# Editing a nanobody against a response regulator receiver domain

The target is a response regulator receiver domain-containing protein from Roseobacteraceae. Every structure and outcome here is a computed prediction, not a laboratory measurement.

Target sequence: MSDKITSILVIEDSAADREMFRRVLGQICAADVQVCFAADLATARQRLDEHLVAFIILDNVLPDGRGADFISELAQHRDWQKIPVLVVSDWPTPFMFDKVRNARAKAILSKDDFRAPVIRPYIENIPHAAKRA

Starting nanobody: QVQLQESGGGLVQPGGSLRLSCIASGRTYILSKMGWFRQVPGKERTFVSGIKLNDDSTYYVNSVKGRFTISRDRAKNTVYLQMNSLKPEDTAVYYCAARKKGSVNWYWGQGTQVTVSS

Computed backbone of the complex, before any changes:
């Protein structure tokens, strides 16, 4: 009950890119939405166990695996399969579009397009834990 | 439209080196990113290394860090991949890739075979 705060999880190993994501999300997110970060997939799994994650922003090139494979892991996981995913990467693989479509991920964007007007439609309507009561 | 032509592949012993080249031609001024992917038969094409053309920042998959170096010659519209300390698991067809700003789709070269075998 005390962990009802809705979180967006950002999975990105570059400190500079994490700062950029933090700034853009700060322009968009309501005060009751927490943004949490993971620099690798192992940490991302810990965050998913620790928080009510309502949305994932995922880079493809990560130190302990590919984001593309993690999309498949999420889609097969009993507890995480319904979490929407937005892929934001400068180095997408050719088959990521099939993985995104099959896992019902929202889109693939370049980091150049990670700007408030572009991102707001994907995240402004995420469910809040308080409305679920 | 953009055309990409790779060269420099071949057969090399483990521990050896190769240098791949990719010459871009056509409307190259629209490009924002170039790089290298590789593909083993029956597997997906996977990212190896990339360079952002605006600031020359470089990126590598972890399995090649410290062994491969991406660079470019801006005057020649050419991107290079210096591959050192080659291993049998580096055997693949290597594809040059390029894309314009705001696109997630790649222009591709025809590929060049790299074989690391004793």
């Amino acid at each position: 009950m005390s962990d009802k705060i809705t979180s967006i999880l950002v999975i990105e190993d570059s400190a500079a890119d994490r700062e950029m994501f933090r700034r853009v999300l700060g322009q968009i997110c309501a005060a009751d939405v927490q943004v949490c970060f993971a620099a690798d997939l192992a940490t991302a799994r810990q965050r998913l166990d620790e928080h009510l994650v309502a949305f994932i922003i995922l880079d493809n090139v990560l130190p302990d695996g590919r984001g593309a494979d993690f999309i498949s892991e999420l889609a097969q996981h009993r507890d995480w399969q319904k979490i929407p995913v937005l892929v934001v990467s400068d180095w997408p693989t050719p088959f990521m579009f099939d993985k995104v479509r099959n896992a019902r991920a929202k889109a693939i964007l370049s980091k150049d397009d990670f700007r408030a007007p572009v991102i707001r439609p994907y995240i402004e309507n995420i469910p809040h834990a308080a409305k679920r009561a | 439209q953009v055309q990409l032509q790779e060269s420099g592949g071949g057969l090399v012993q483990p521990g050896g080196s190769l240098r791949l080249s990719c010459i871009a031609s056509g409307r190259t001024y629209i490009l924002s990113k170039m790089g290298w992917f590789r593909q083993v038969p029956g597997k997906e094409r996977t990212f190896v290394s990339g360079i952002k053309l605006n600031d020359d920042s470089t990126y590598y998959v972890n399995s090649v860090k410290g062994r491969f170096t991406i660079s470019r010659d801006r005057a020649k519209n050419t991107v290079y991949l210096q591959m050192n300390s080659l291993k049998p698991e580096d055997t693949a067809v290597y594809y040059c890739a390029a894309r314009k700003k705001g696109s997630v789709n790649w222009y591709w070269g025809q590929g060049t075979q790299v074989t690391v075998s004793s």

Numbering is sequential along each chain and follows no antibody scheme.

The nanobody sits mainly on the target loop around D90 and W91. Its K33, K52 and R99 form salt bridges with D90, while its F47, Y59 and W106 pack against W91. In CDR3, V104 meets the target's hydrophobic F97, I108 and L109. Each mutant is compared with its parent, the best design so far.

## K33I/V104F

What follows from isoleucine in CDR1 and phenylalanine in CDR3?

Prediction: The mutant scores far below the parent and has no reliable pose. Isoleucine cannot keep K33's salt bridges to the target's D90 and D112, and phenylalanine may crowd V104's hydrophobic site. This pair alone cannot show which edit matters.

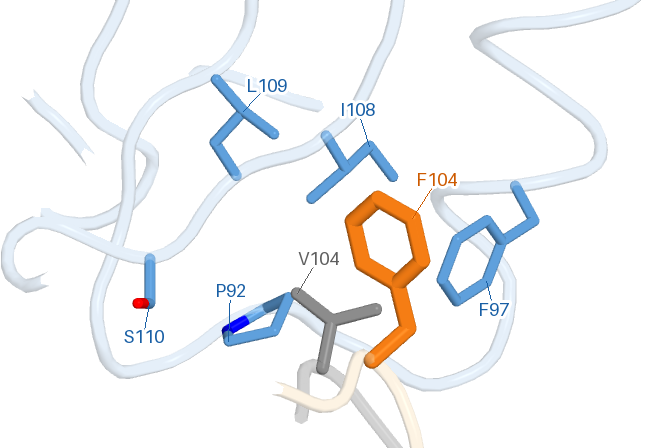
V104F overlaid on the parent's pose near target F97, I108 and L109, with the old side chain gray, the new one orange and target residues blue. Here and below, any dashes link polar atoms that lie close in one sampled model; only those that persist from model to model count as bonds in the text.

## G50Y

How does tyrosine fare in place of this CDR2 glycine?

Prediction: Predicted affinity decreases sharply, and the placement becomes uncertain. G50 only grazes the target's W91, but there may be no room there for a side chain.

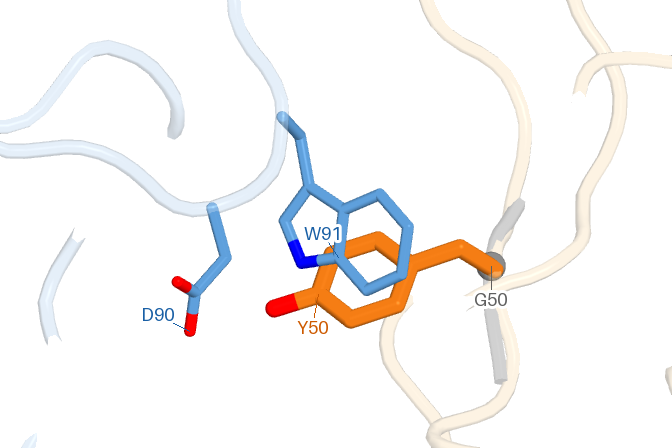
G50Y overlaid on the parent's pose beside target D90 and W91.

## G50I/V104G

What happens when CDR2 gains a side chain and CDR3 loses one?

Prediction: This is a much poorer predicted binder, with no dependable pose. Isoleucine adds bulk near the target's W91, while glycine removes the side chain that met F97, I108 and L109. Either could be responsible.

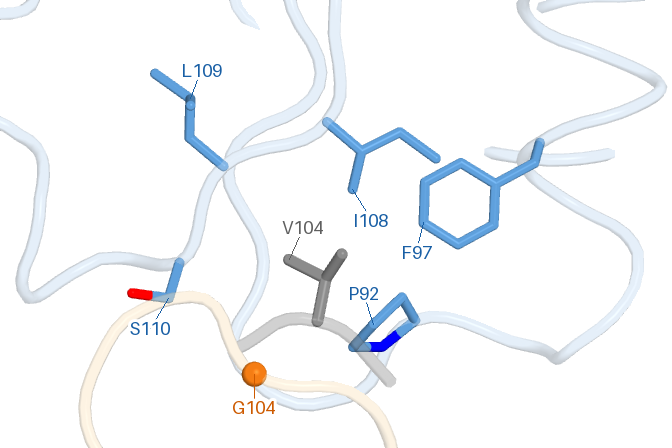
V104G overlaid on the parent's pose near target F97, I108 and L109.

## V104Y

How does tyrosine compare with valine in CDR3?

Prediction: The mutant scores below the parent, and its pose is unresolved. The target patch around I108 and L109 may accommodate compact valine more readily than a large ring bearing a hydroxyl.

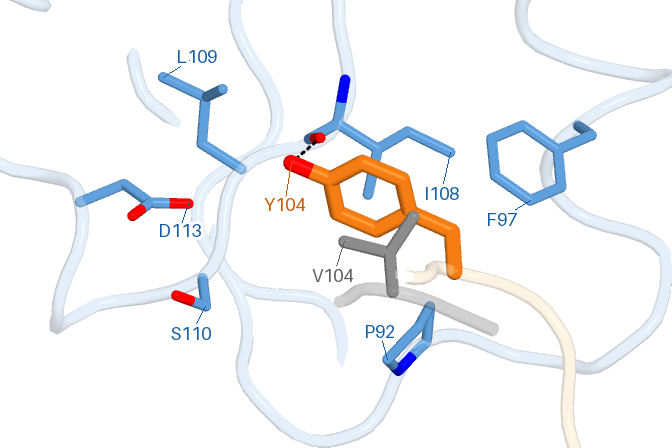
V104Y with target P92, F97, I108 and L109.

## V104N

What does asparagine do at the same position?

Prediction: Predicted affinity decreases steeply, again without a trustworthy pose. Asparagine is near valine in size, so its polar amide probably suits the target's F97, I108 and L109 badly.

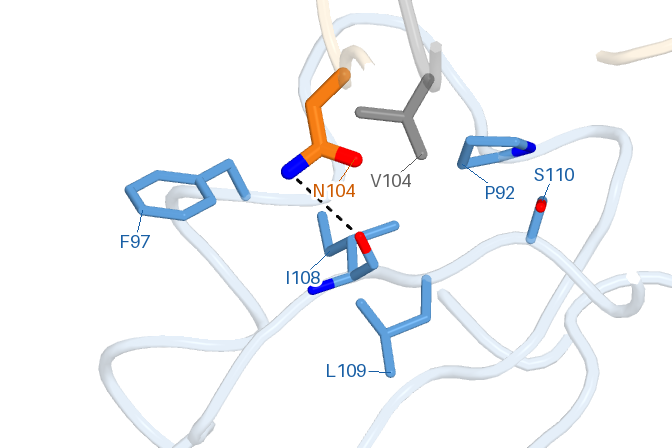
V104N with target F97, I108 and L109.

## G102R

What is the effect of arginine at this CDR3 position?

Prediction: The mutant is a better predicted binder and becomes the parent. Glycine merely brushed the target's S110 and D113, whereas arginine packs against D112 and D113 and forms a salt bridge with D113. Reaching this acidic helix apparently outweighs the like charge of the target's nearby R115.

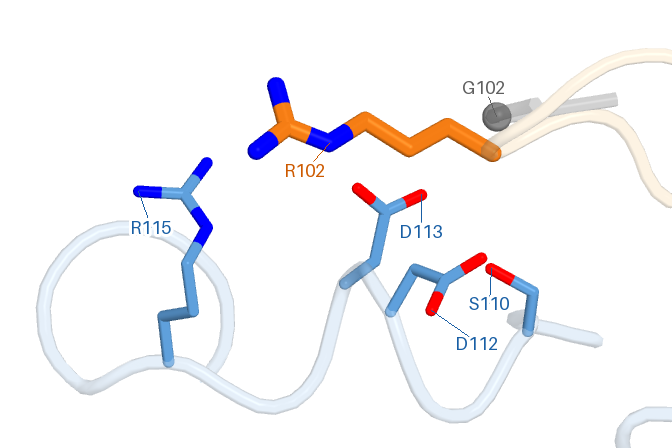
G102R with target S110, D112, D113 and R115.

## G50S

How does serine compare with glycine in CDR2?

Prediction: It scores far below the parent, with no credible pose. Since small serine and large tyrosine both fare badly, this spot by the target's W91 may need glycine's lack of bulk or its backbone freedom.

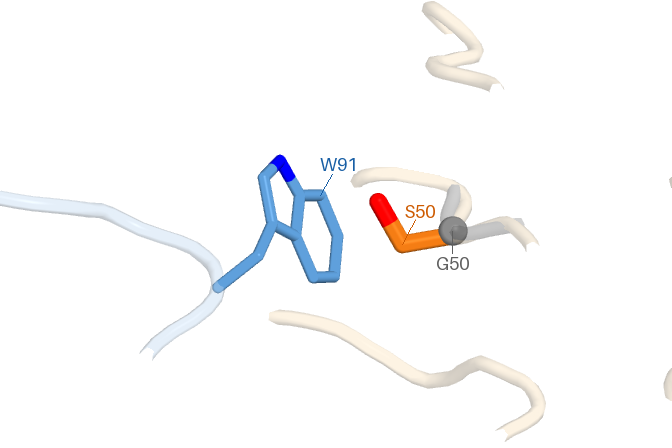
G50S overlaid on the parent's pose beside target W91.

## I51V

What comes of shortening the next CDR2 residue?

Prediction: Predicted affinity is essentially unchanged, and the parent stays. Both residues make only marginal contact with the target's W91, so the missing carbon probably contributes little.

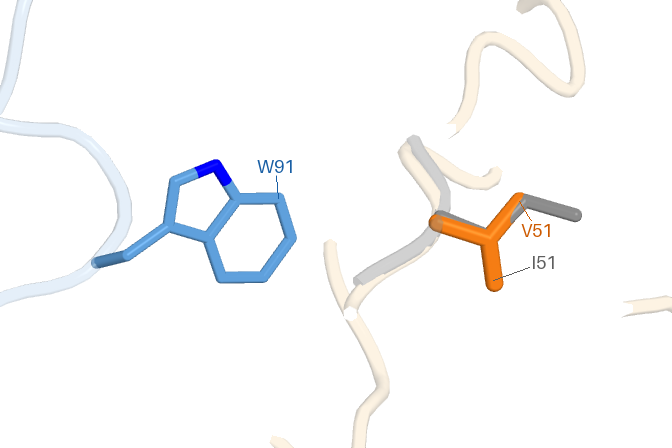
I51V beside target W91.

## K33I

What does this CDR1 edit do alone?

Prediction: The mutant scores level with the parent and is not kept. Isoleucine gives up the salt bridges to the target's D90 and D112 but still packs against D90 and W91, so those bridges seem dispensable. This casts suspicion on V104F in the first mutant, although that design lacked R102.

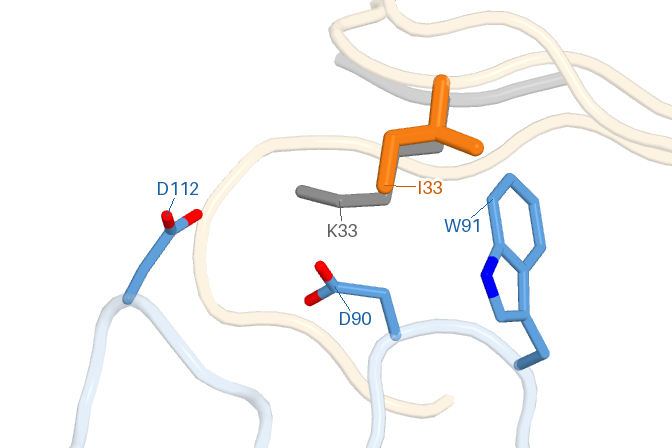
K33I with target D90, W91 and D112.

## K33R/R102G

What happens with arginine in CDR1 and glycine restored in CDR3?

Prediction: Predicted affinity holds steady, leaving the parent in place. R33 keeps lysine's salt bridges to the target's D90 and D112 and its contact with W91, while G102 loses the bridge to D113. Since R102 helped earlier, R33 may be offsetting its removal.

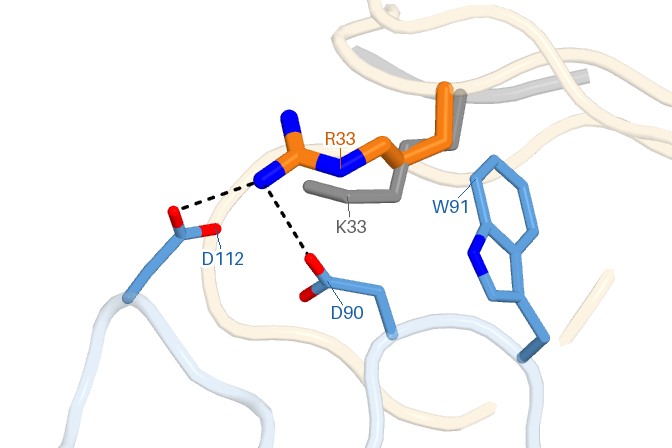
K33R with target D90, W91 and D112.

## K33R/Y59S

How does the same arginine fare alongside serine in CDR2?

Prediction: This mutant scores above the parent, and both edits carry forward. R33 again pairs with the target's D90 and D112. Tyrosine at 59 only packed against the target's W91, whereas serine also hydrogen-bonds to it. That bond may help, but neither edit is tested alone.

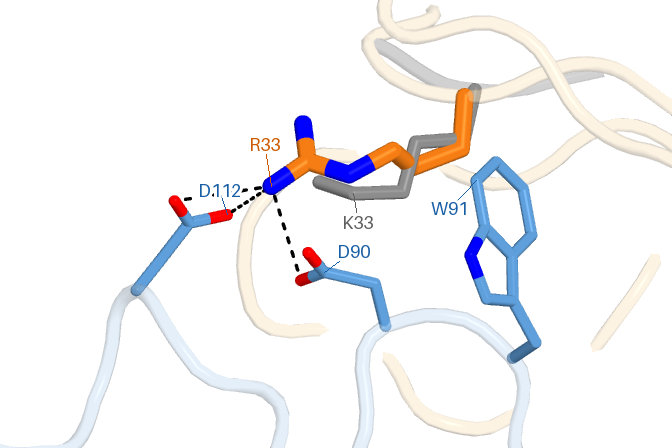
K33R with target D90, W91 and D112.

## R33S/V104T

What do hydroxyl side chains do at these CDR1 and CDR3 positions?

Prediction: The result is a poorer predicted binder. S33 touches the target's W91 but loses the salt bridges, and T104 keeps I108 and L109 but loses valine's contact with P92. The binder's K52 gains contact with W91 as its K101 leaves D112. Polarity at 104 may be costly, as with asparagine, but the edits cannot be separated.

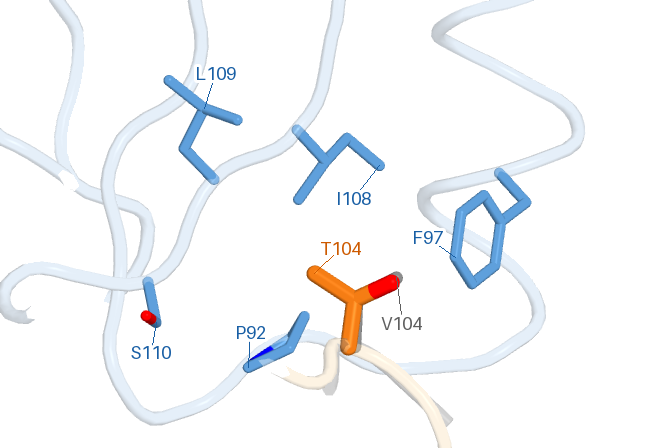
V104T with target P92, I108 and L109.

## R33N

How does a neutral amide compare with arginine in CDR1?

Prediction: Predicted affinity increases, making this the new parent. N33 replaces the salt bridges to the target's D90 and D112 with a hydrogen bond to the D90 backbone, and still packs against W91. The binder's K52 now meets W91 too. Its R102 gives up the D113 salt bridge, hydrogen-bonds to the D112 backbone and packs against R115. With the binder's K52 and R99 already pairing with D90, a backbone bond may be worth more than another charge.

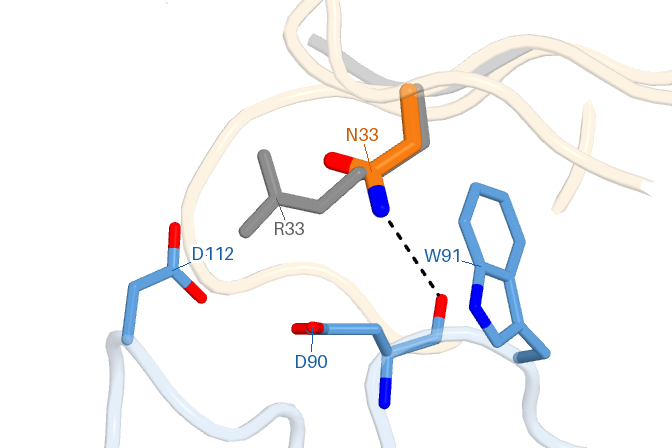
R33N with target D90, W91 and D112.

## S59R

What does a long, charged side chain do at this CDR2 position?

Prediction: The mutant is a comparable predicted binder and is not adopted. Arginine loses serine's hydrogen bond to the target's W91 but still packs there, adding a salt bridge to D13 and packing and a backbone hydrogen bond at V61. The binder's K52 leaves W91, and its R102 trades backbone bonding with D112 for the D113 salt bridge. The gains and losses seem to cancel.

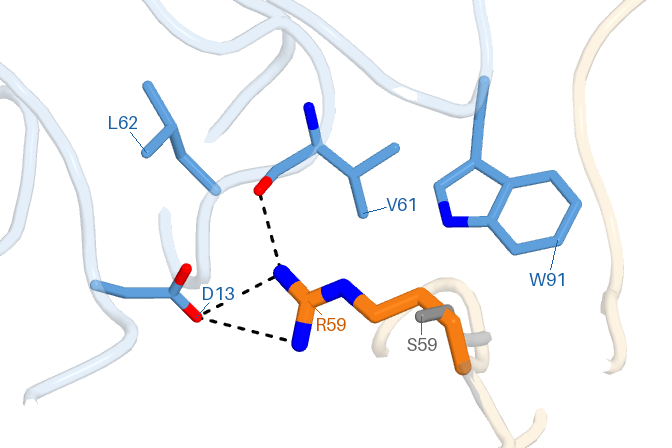
S59R with target D13, V61, L62 and W91.

## N33K

How does lysine compare with asparagine in CDR1?

Prediction: Predicted affinity decreases, so N33 stays. Lysine restores the salt bridges to the target's D90 and D112 but loses the D90 backbone bond. The binder's K52 and R102 change as they do with S59R, which cost nothing overall, so the lost bond at 33 is a plausible cause.

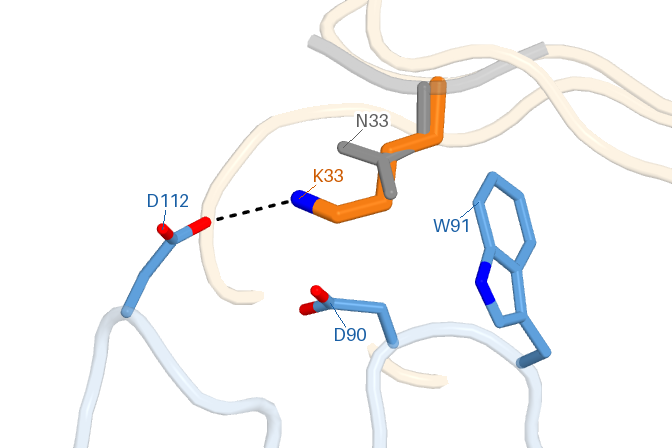
N33K with target D90, W91 and D112.

## The resulting design

The best design is K33N/Y59S/G102R relative to the start. It is a far better predicted binder, although its modelled interface carries only moderate confidence.

Final nanobody: QVQLQESGGGLVQPGGSLRLSCIASGRTYILSNMGWFRQVPGKERTFVSGIKLNDDSTSYVNSVKGRFTISRDRAKNTVYLQMNSLKPEDTAVYYCAARKKRSVNWYWGQGTQVTVSS

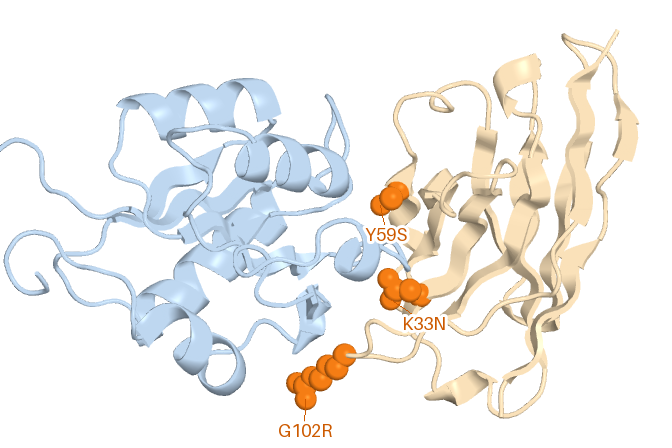
The whole final complex, with the target pale blue, the binder pale orange and side chains that differ from the start as orange spheres.

## What this target wants

The predictions favor a binder that surrounds the target's D90 and W91. Binder K52 and R99 supply positive charge, and F47 and W106 supply aromatic packing, though none of these was edited. At binder position 33, asparagine bonding to the D90 backbone is preferred over lysine or arginine. Position 59 accepts serine or arginine, both of which hydrogen-bond to the target and pack against W91.

In CDR3, the predictions favor arginine at 102, reaching the target's D112 and D113, and compact, nonpolar valine at 104, against P92, I108 and L109. They argue against aromatic or polar replacements at 104, and against replacing G50 even with something as small as serine. An extra salt bridge is not enough by itself to raise predicted affinity.